The starting design is a nanobody of 120 residues, set against the flagellar export chaperone FliS from Acidithiobacillus. The structures and binding effects described here all come from computation, and none has been measured.

Target sequence: MPLSLPMEEARNVSMQQLPLMLTADPIRGLSGDRTDGLILLGLEGIVEYMRRIRVAIERRDAAAKKSAMERAQQIVQHLLVNLDEDLPTEQLLRLDSLYRYLLLKLAHANLFNEAQAILACRPIVDDLRGLWMVILSSSSEHSGSFSGQVDFERMLVG

Starting nanobody sequence: EVQLVESGGGLVQAGGSLRLSCAASGFIFSFDIMTWYRQAPGKEREWVAAITDSGRAQYADSVKGRFTISRDNSKNTVYLQMNSLKPEDTAVYYCNVEEIRIGEPDKTYWGQGTQVTVSS

A model of the two together, with the target as the first chain:
Amino acid sequence: MPLSLPMEEARNVSMQQLPLMLTADPIRGLSGDRTDGLILLGLEGIVEYMRRIRVAIERRDAAAKKSAMERAQQIVQHLLVNLDEDLPTEQLLRLDSLYRYLLLKLAHANLFNEAQAILACRPIVDDLRGLWMVILSSSSEHSGSFSGQVDFERMLVG
Amino acid sequence: EVQLVESGGGLVQAGGSLRLSCAASGFIFSFDIMTWYRQAPGKEREWVAAITDSGRAQYADSVKGRFTISRDNSKNTVYLQMNSLKPEDTAVYYCNVEEIRIGEPDKTYWGQGTQVTVSS
Repeated sequence: MPLSLPMEEARNVSMQQLPLMLTADPIRGLSGDRTDGLILLGLEGIVEYMRRIRVAIERRDAAAKKSAMERAQQIVQHLLVNLDEDLPTEQLLRLDSLYRYLLLKLAHANLFNEAQAILACRPIVDDLRGLWMVILSSSSEHSGSFSGQVDFERMLVG
Repeated sequence: EVQLVESGGGLVQAGGSLRLSCAASGFIFSFDIMTWYRQAPGKEREWVAAITDSGRAQYADSVKGRFTISRDNSKNTVYLQMNSLKPEDTAVYYCNVEEIRIGEPDKTYWGQGTQVTVSS
């Protein structure tokens, strides 16, 4: 498998799926040269799979729901396992806690099989996105090696 | 309301060890961060070590390799094992809990502190 992503033994299927999930639909139009953009793309993927879960519930399509739920959970797990240990402590620990809380809420929503339970997960993703936007803006300034041509603010406005 | 009680402080010679405990009473929300801070005489309070409810831990550079934070969620207790103590570690050590709240600022609780004195 050419993905080279970190793996946990119990997560072999999820590692196989993660790059495919991130590349499955190019309609987002995010810049192709963005640094650390895979994190934001992953969060957008989670939102899209949550939408597909809601549609599958409304259509009573159990197979589509199962597939979309598994992919959403796998993206969250990937982001959690690959948290950079060198992040500032406050940001690192808050991200870890938010990802774990999201996994808990997604598992709970899966059991309830209700679209409203999936909607309750969205504020957690919004908090994650907000925190990452702050982190990535700070990282761009501290890196300096990004040549200044990578403008995260321009990308985020788009 | 969460109440935090630190214990385990005392006087120790340089090179010695101490283990601090912080017991939380009341309910601790599932997604929290438990943190040790310290304040030396005449200095600002500084962060020492933190641990999430899942056990992910981080340390200040000045204590890495000497201090170990751990927690027992069944007892709502956090521990700080302090080894190879130096006179510079002399301070009042405070326990802190930060309750993670979605879409709102976190809520923070503080203990009363426990004195650690390291003599040379």

Residues are numbered sequentially along each chain, without an antibody numbering scheme. The nanobody sits on a mostly helical surface. Its Ile33, Thr52, Arg56 and Gln58 gather around the target's Leu93, with framework Trp47 resting on nearby Thr89. Its Phe31 and Ile102 meet the target's Tyr101, and charged contacts border these nonpolar ones. Each variant is made from the working design, the best so far, and compared with it. Changes are always in the nanobody.

Ile33 in CDR1 lies against the target's Leu93 and Arg94. Is Ile33Val a favourable change for binding?

Prediction: No, strongly unfavourable. The variant has no reliable binding pose. Valine is one carbon shorter and may leave a gap beside Leu93.

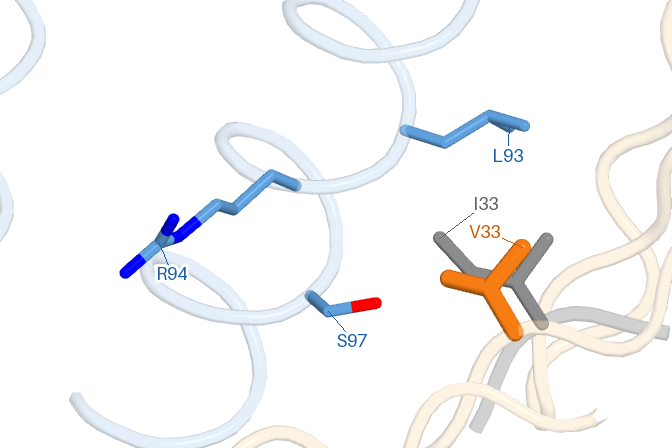
Ile33Val beside target Leu93, Arg94 and Ser97, with the old side chain gray, the new one orange and the target's residues blue. Dashes in these pictures mark polar contacts in a single prediction; the text counts only contacts that most of the models share.

Phe31 in CDR1 rests on the target's Tyr101. How would you rate Phe31Asp?

Prediction: Very harmful, most likely. No convincing complex emerges. A small, charged carboxylate is probably a poor substitute for a nonpolar surface against the tyrosine ring.

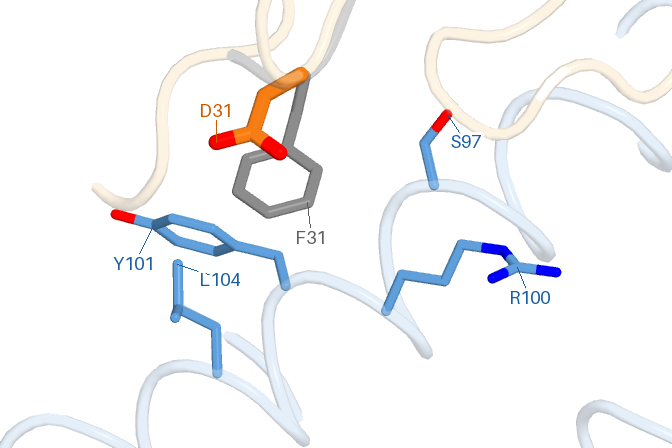
Phe31Asp near target Ser97, Arg100, Tyr101 and Leu104.

Thr52 in CDR2 contacts the target's Leu93, while Ile100 in CDR3 only grazes Arg94, Ser97 and Leu98. Should Thr52Lys + Ile100Val be considered a gain-of-binding variant?

Prediction: No, it loses a great deal of binding. Its placement on the target becomes uncertain. A long, charged lysine may fit badly beside Leu93, but the valine could also contribute.

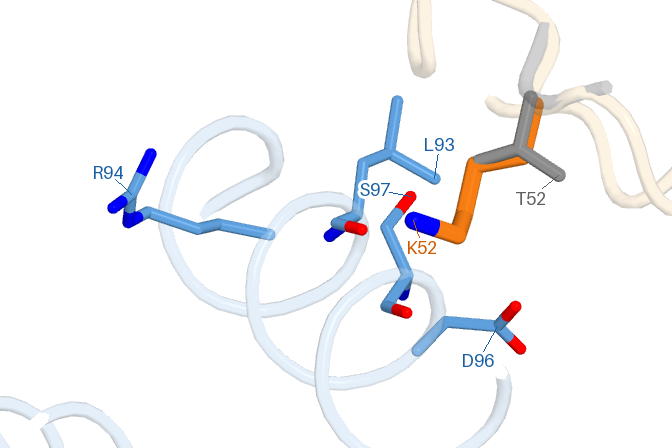
Thr52Lys near target Leu93, Arg94, Asp96 and Ser97.

Ser54 in CDR2 brushes the target's Asp96 and Arg100. Does Ser54Gly favour binding?

Prediction: Neutral, neither favourable nor harmful. Glycine still skims Arg100, and the nanobody's Thr52 gains a hydrogen bond to the target's Asp96. The serine side chain seems to contribute little here. The working design keeps Ser54.

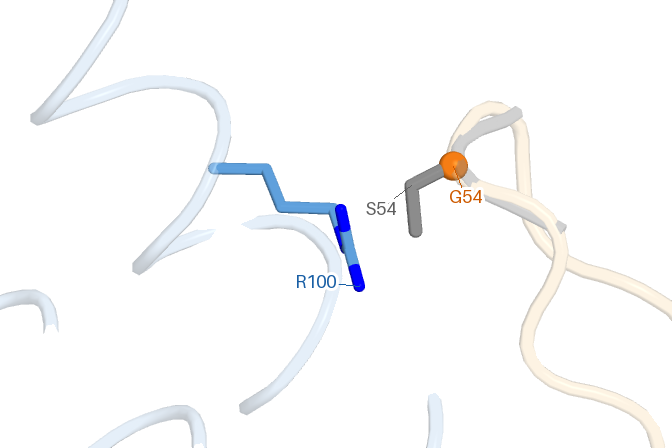
Ser54Gly beside target Arg100.

Ala50 in CDR2 makes slight contact with the target's Leu93, as Ile100 does with Arg94, Ser97 and Leu98. What rating would you give Ala50Ser + Ile100Arg?

Prediction: Severely harmful, most likely. The nanobody finds no dependable pose. Serine puts a hydroxyl near a nonpolar leucine, and arginine brings positive charge toward Arg94. Either could be responsible.

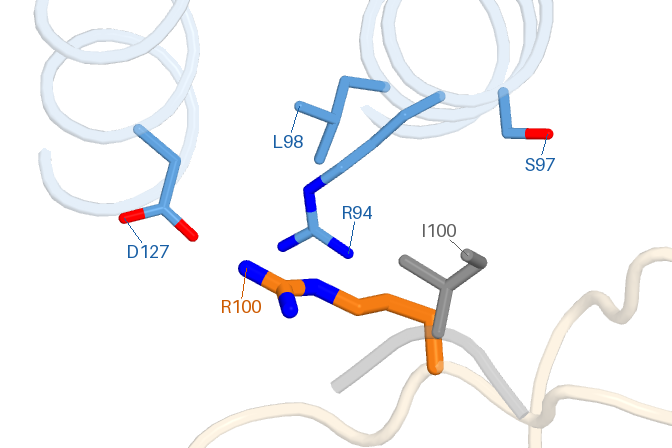
Ile100Arg near target Arg94, Ser97, Leu98 and Asp127.

Ile33 touches the target's Leu93 and Arg94, and Asp106 in CDR3 forms a salt bridge with that same arginine. Does Ile33Leu + Asp106Tyr gain binding?

Prediction: No, binding is about the same. The pose changes, however: Leu33 now meets the target's Leu104, and Tyr106 lies against its Arg100. A similar result in a different pose does not show that the original site accepts either change. Neither is kept.

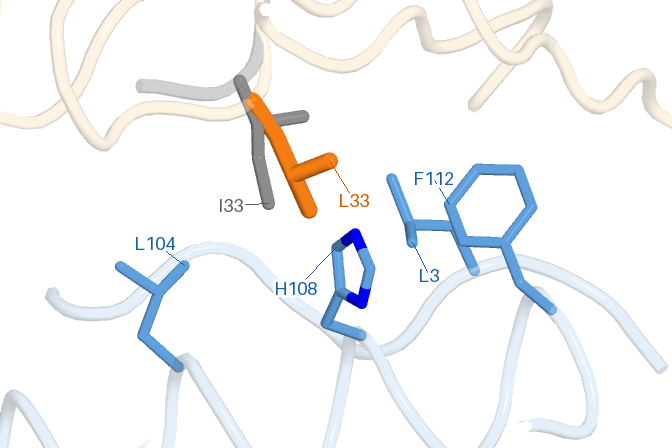
Ile33Leu in the variant's pose, with target Leu3, Leu104, His108 and Phe112.

Arg56 in CDR2 forms salt bridges with the target's Glu85 and Asp96, and also presses against Leu93 and Asp96. Would you call Arg56Gly favourable?

Prediction: No, highly unfavourable. No trustworthy pose remains. Glycine removes both the charge that pairs with two acids and the carbon chain that covers Leu93, which probably explains the loss.

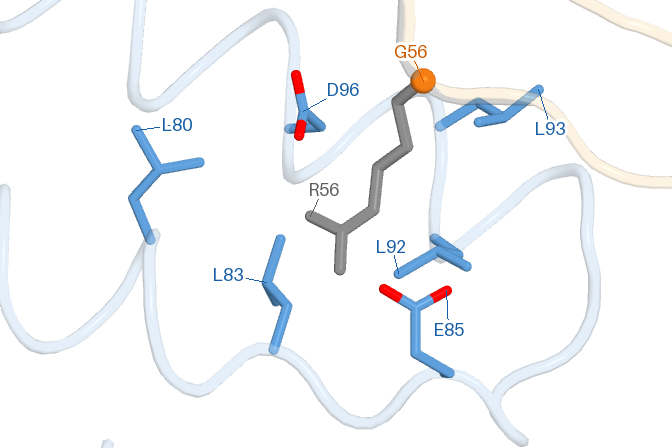
Arg56Gly amid target Leu83, Glu85, Leu92, Leu93 and Asp96.

Gln58 in CDR2 hydrogen-bonds to the target's Glu85 and lies across Thr89, Leu92 and Leu93. How does Gln58Lys rate?

Prediction: Beneficial, most likely. Lysine keeps the contacts with Thr89, Leu92 and Leu93 and replaces the hydrogen bond with a salt bridge to Glu85. Its carbon chain appears to suit the leucines while its charged tip complements the acid. Lys58 joins the working design.

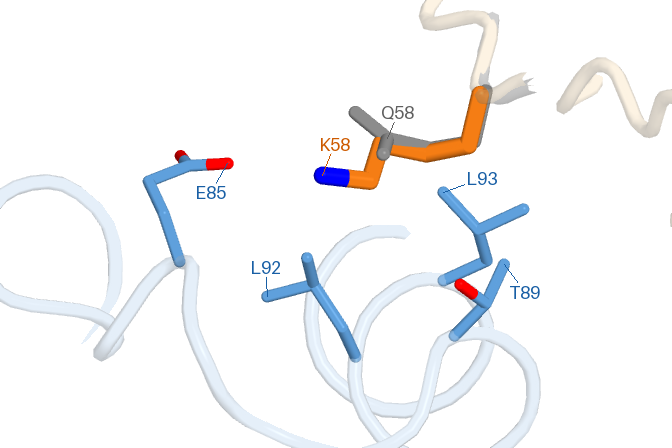
Gln58Lys with target Glu85, Thr89, Leu92 and Leu93.

In CDR3, Glu98 sits near the target's like-charged Glu90, and Ile102 nestles against Tyr101, Pro123 and Ile124. Is Glu98Pro + Ile102Val a gain-of-binding variant?

Prediction: No, it loses binding by a wide margin. The complex cannot be placed with confidence. Any relief of charge repulsion may be outweighed by proline distorting the loop, by valine filling less space, or by both.

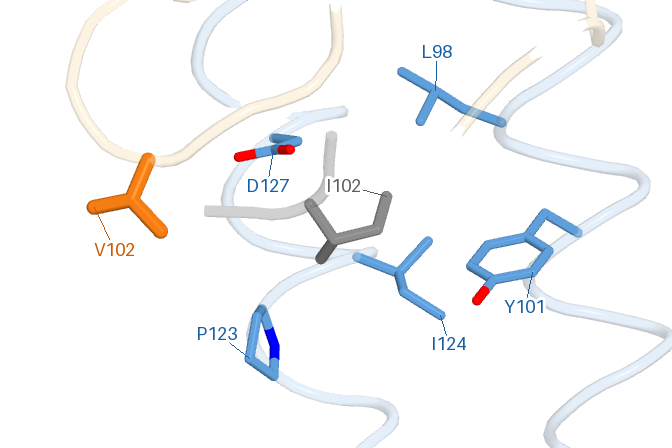
Ile102Val near target Leu98, Tyr101, Pro123, Ile124 and Asp127.

Gly103 in CDR3 makes a backbone hydrogen bond to the target's Asp127. Could you say whether Gly103Ser is favourable?

Prediction: Neutral, with little effect either way. The bond persists, presumably because it needs no side chain, and elsewhere the nanobody's Ser54 settles against the target's Arg100. The working design retains glycine.

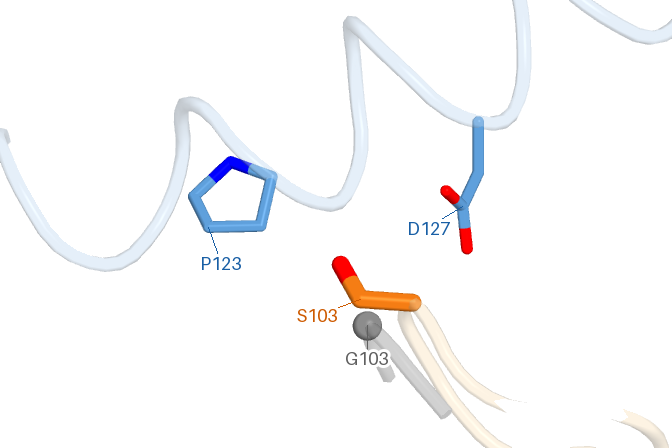
Gly103Ser beside target Pro123 and Asp127.

Ile102 contacts the nonpolar cluster of the target's Tyr101, Pro123 and Ile124. How would you judge Ile102Thr?

Prediction: Very harmful, most likely. The variant lacks a credible pose. Threonine branches as isoleucine does, but it is smaller and carries a hydroxyl, so it probably fills this patch poorly.

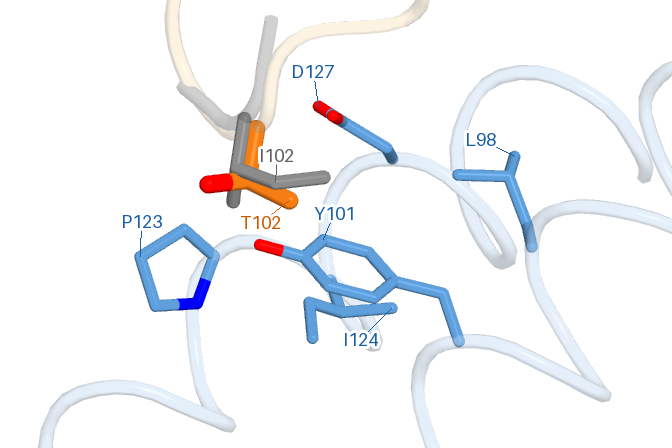
Ile102Thr with target Leu98, Tyr101, Pro123, Ile124 and Asp127.

Arg56 pairs with the target's Glu85 and Asp96 and covers Leu93, while the backbone of Gly103 bonds to Asp127. Should Arg56Asn + Gly103Arg count as a gain in binding?

Prediction: No, it loses binding heavily. No clear pose is found. Asparagine lacks arginine's charge and reach, and the earlier Arg56Gly result makes that a plausible cause. A bulky residue at 103 may add trouble of its own.

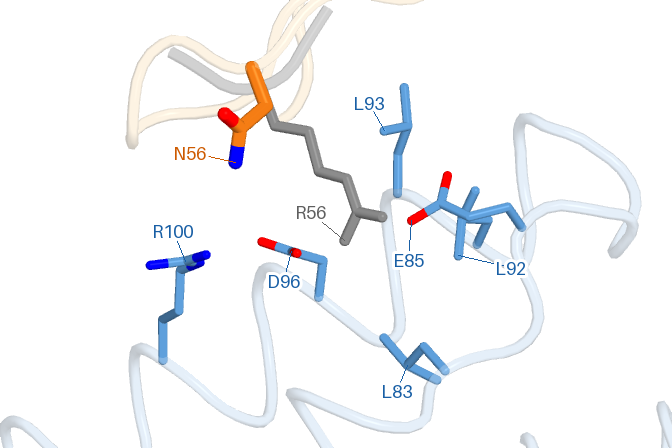
Arg56Asn near target Glu85, Leu92, Leu93, Asp96 and Arg100.

Neither Phe29 in CDR1 nor Asp53 in CDR2 touches the target consistently. Is Phe29Ser + Asp53Tyr favourable for binding?

Prediction: Yes, favourable. Neither new residue makes a lasting contact, so the contacts do not explain the gain. An effect on loop shape is possible, and neither change can be credited alone. Both enter the working design, alongside Lys58.

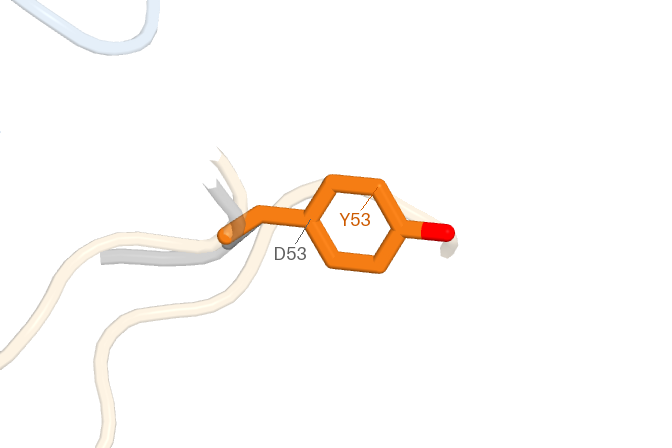
Asp53Tyr, with no target residue near enough to be drawn.

Thr52 leans on the target's Leu93. What is your rating of Thr52Pro?

Prediction: Severely harmful, most likely. The pose becomes unreliable. Proline removes the hydroxyl and the backbone NH and restricts the chain, which may disturb how CDR2 presents its contact residues.

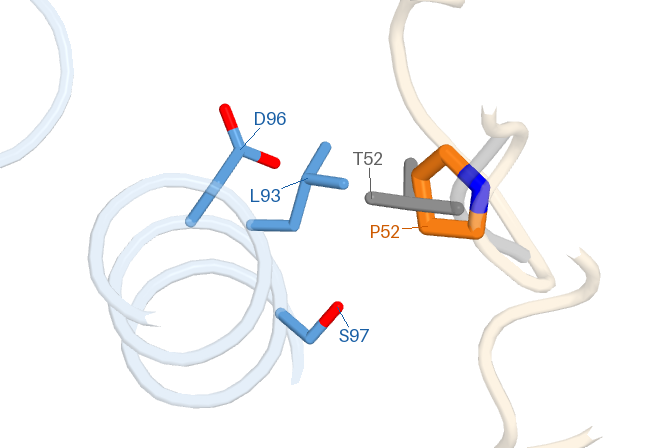
Thr52Pro near target Leu93, Asp96 and Ser97.

Ile102 sits against the target's Tyr101, Pro123 and Ile124. Does Ile102Leu make a gain-of-binding variant?

Prediction: No, it loses much of its binding. No well-defined complex is obtained. Leucine matches isoleucine in size and nonpolar character but branches farther from the backbone, suggesting that this patch selects for shape too.

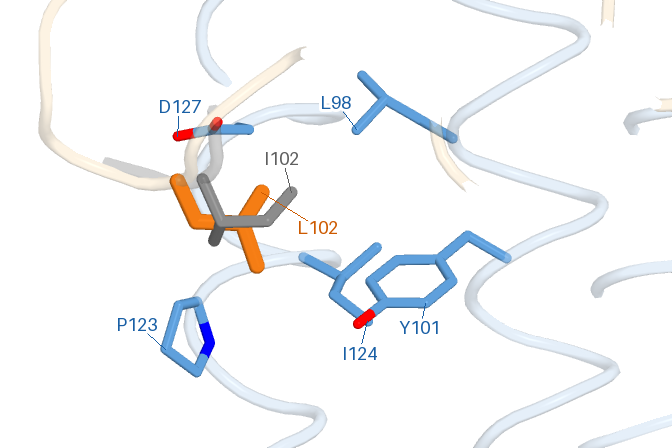
Ile102Leu with target Leu98, Tyr101, Pro123, Ile124 and Asp127.

Phe31 lies on the ring of the target's Tyr101. Is Phe31Tyr a favourable change?

Prediction: No, strongly unfavourable. The nanobody has no assured position on the target. The only addition is a hydroxyl, which may crowd the site or be buried without a partner.

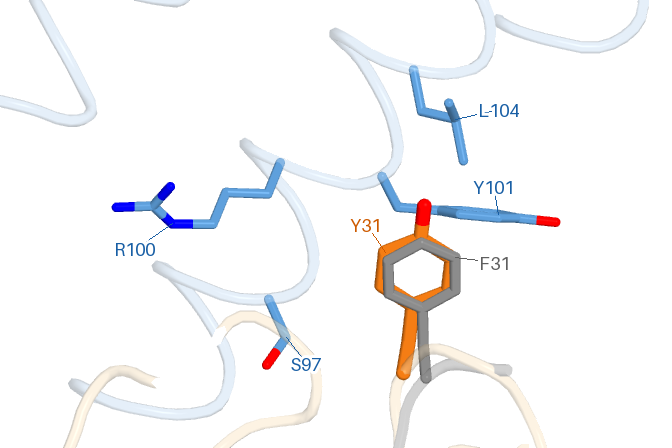
Phe31Tyr near target Ser97, Arg100, Tyr101 and Leu104.

Ile102 meets the target's Tyr101, Pro123 and Ile124, with Asp127 nearby. How would you rate Ile102Asp?

Prediction: Very harmful, most likely. No firm pose is reached. Aspartate would bring charge into a nonpolar patch and might also be repelled by Asp127.

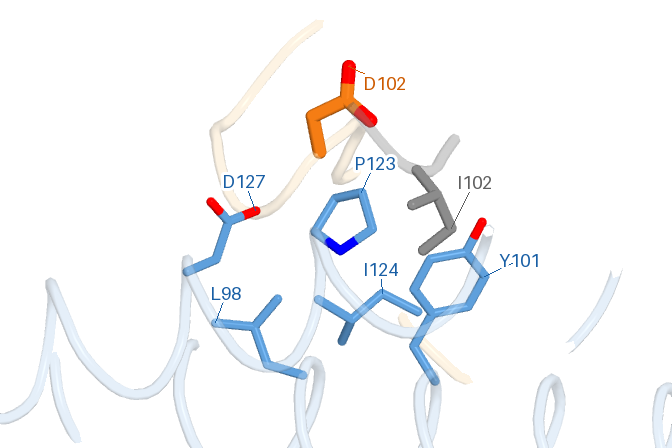
Ile102Asp with target Leu98, Tyr101, Pro123, Ile124 and Asp127.

Phe31 has the target's Tyr101 as its partner. Should Phe31Leu be considered a gain-of-binding variant?

Prediction: Yes, it gains binding. Leucine keeps the contact with Tyr101 and adds one with the target's Ser97. Taken with the aspartate and tyrosine results, this suggests a site that prefers a compact, nonpolar side chain and needs no aromatic ring. Leu31 is kept.

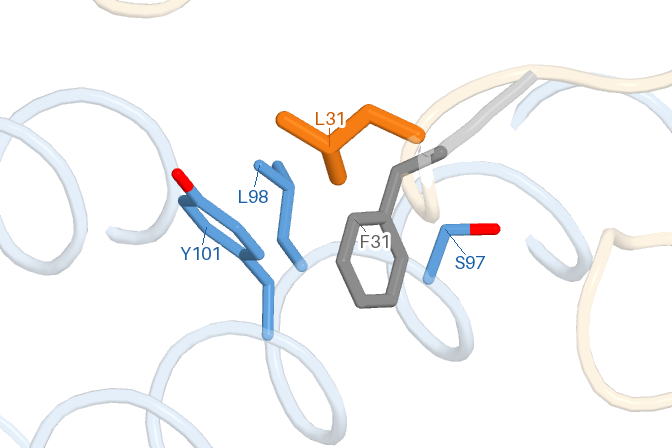
Phe31Leu beside target Ser97, Leu98 and Tyr101.

The best design overall carries Phe29Ser + Phe31Leu + Asp53Tyr + Gln58Lys. It is predicted to bind far better than the starting design, and its interface is modelled with confidence. In this complex, the nanobody's Ser54 also hydrogen-bonds to the target's Arg100, and its Ile100 rests on Arg94.

Final nanobody sequence: EVQLVESGGGLVQAGGSLRLSCAASGFISSLDIMTWYRQAPGKEREWVAAITYSGRAKYADSVKGRFTISRDNSKNTVYLQMNSLKPEDTAVYYCNVEEIRIGEPDKTYWGQGTQVTVSS

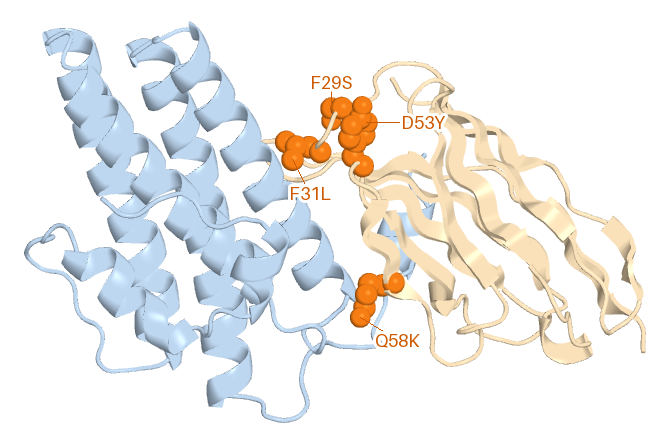
The whole final complex, with the target pale blue, the nanobody pale orange and the side chains that differ from the start as orange spheres.

The predictions favour a binder that fits two nonpolar patches closely. Around the target's Leu93, they favour keeping Ile33 and Thr52, with Trp47, never varied, on neighbouring Thr89. Around the target's Tyr101, they favour a compact leucine at binder position 31 and isoleucine at 102, where even leucine fares badly.

At the acidic edge formed by the target's Glu85 and Asp96, they favour long, positive side chains, Arg56 and Lys58, which pair with the acids while covering leucines. The final model also retains the salt bridge from Asp106 to the target's Arg94 and the backbone bond from Gly103 to its Asp127, though neither is shown to be essential. Glycine at 54 and serine at 103 are tolerated, while Ser29 and Tyr53 are favoured as a pair, for reasons the contacts leave open.

The changes to avoid, on these predictions, are polar or charged groups at 31 and 102, a shorter side chain at 33, proline at 52 and removal of the arginine at 56.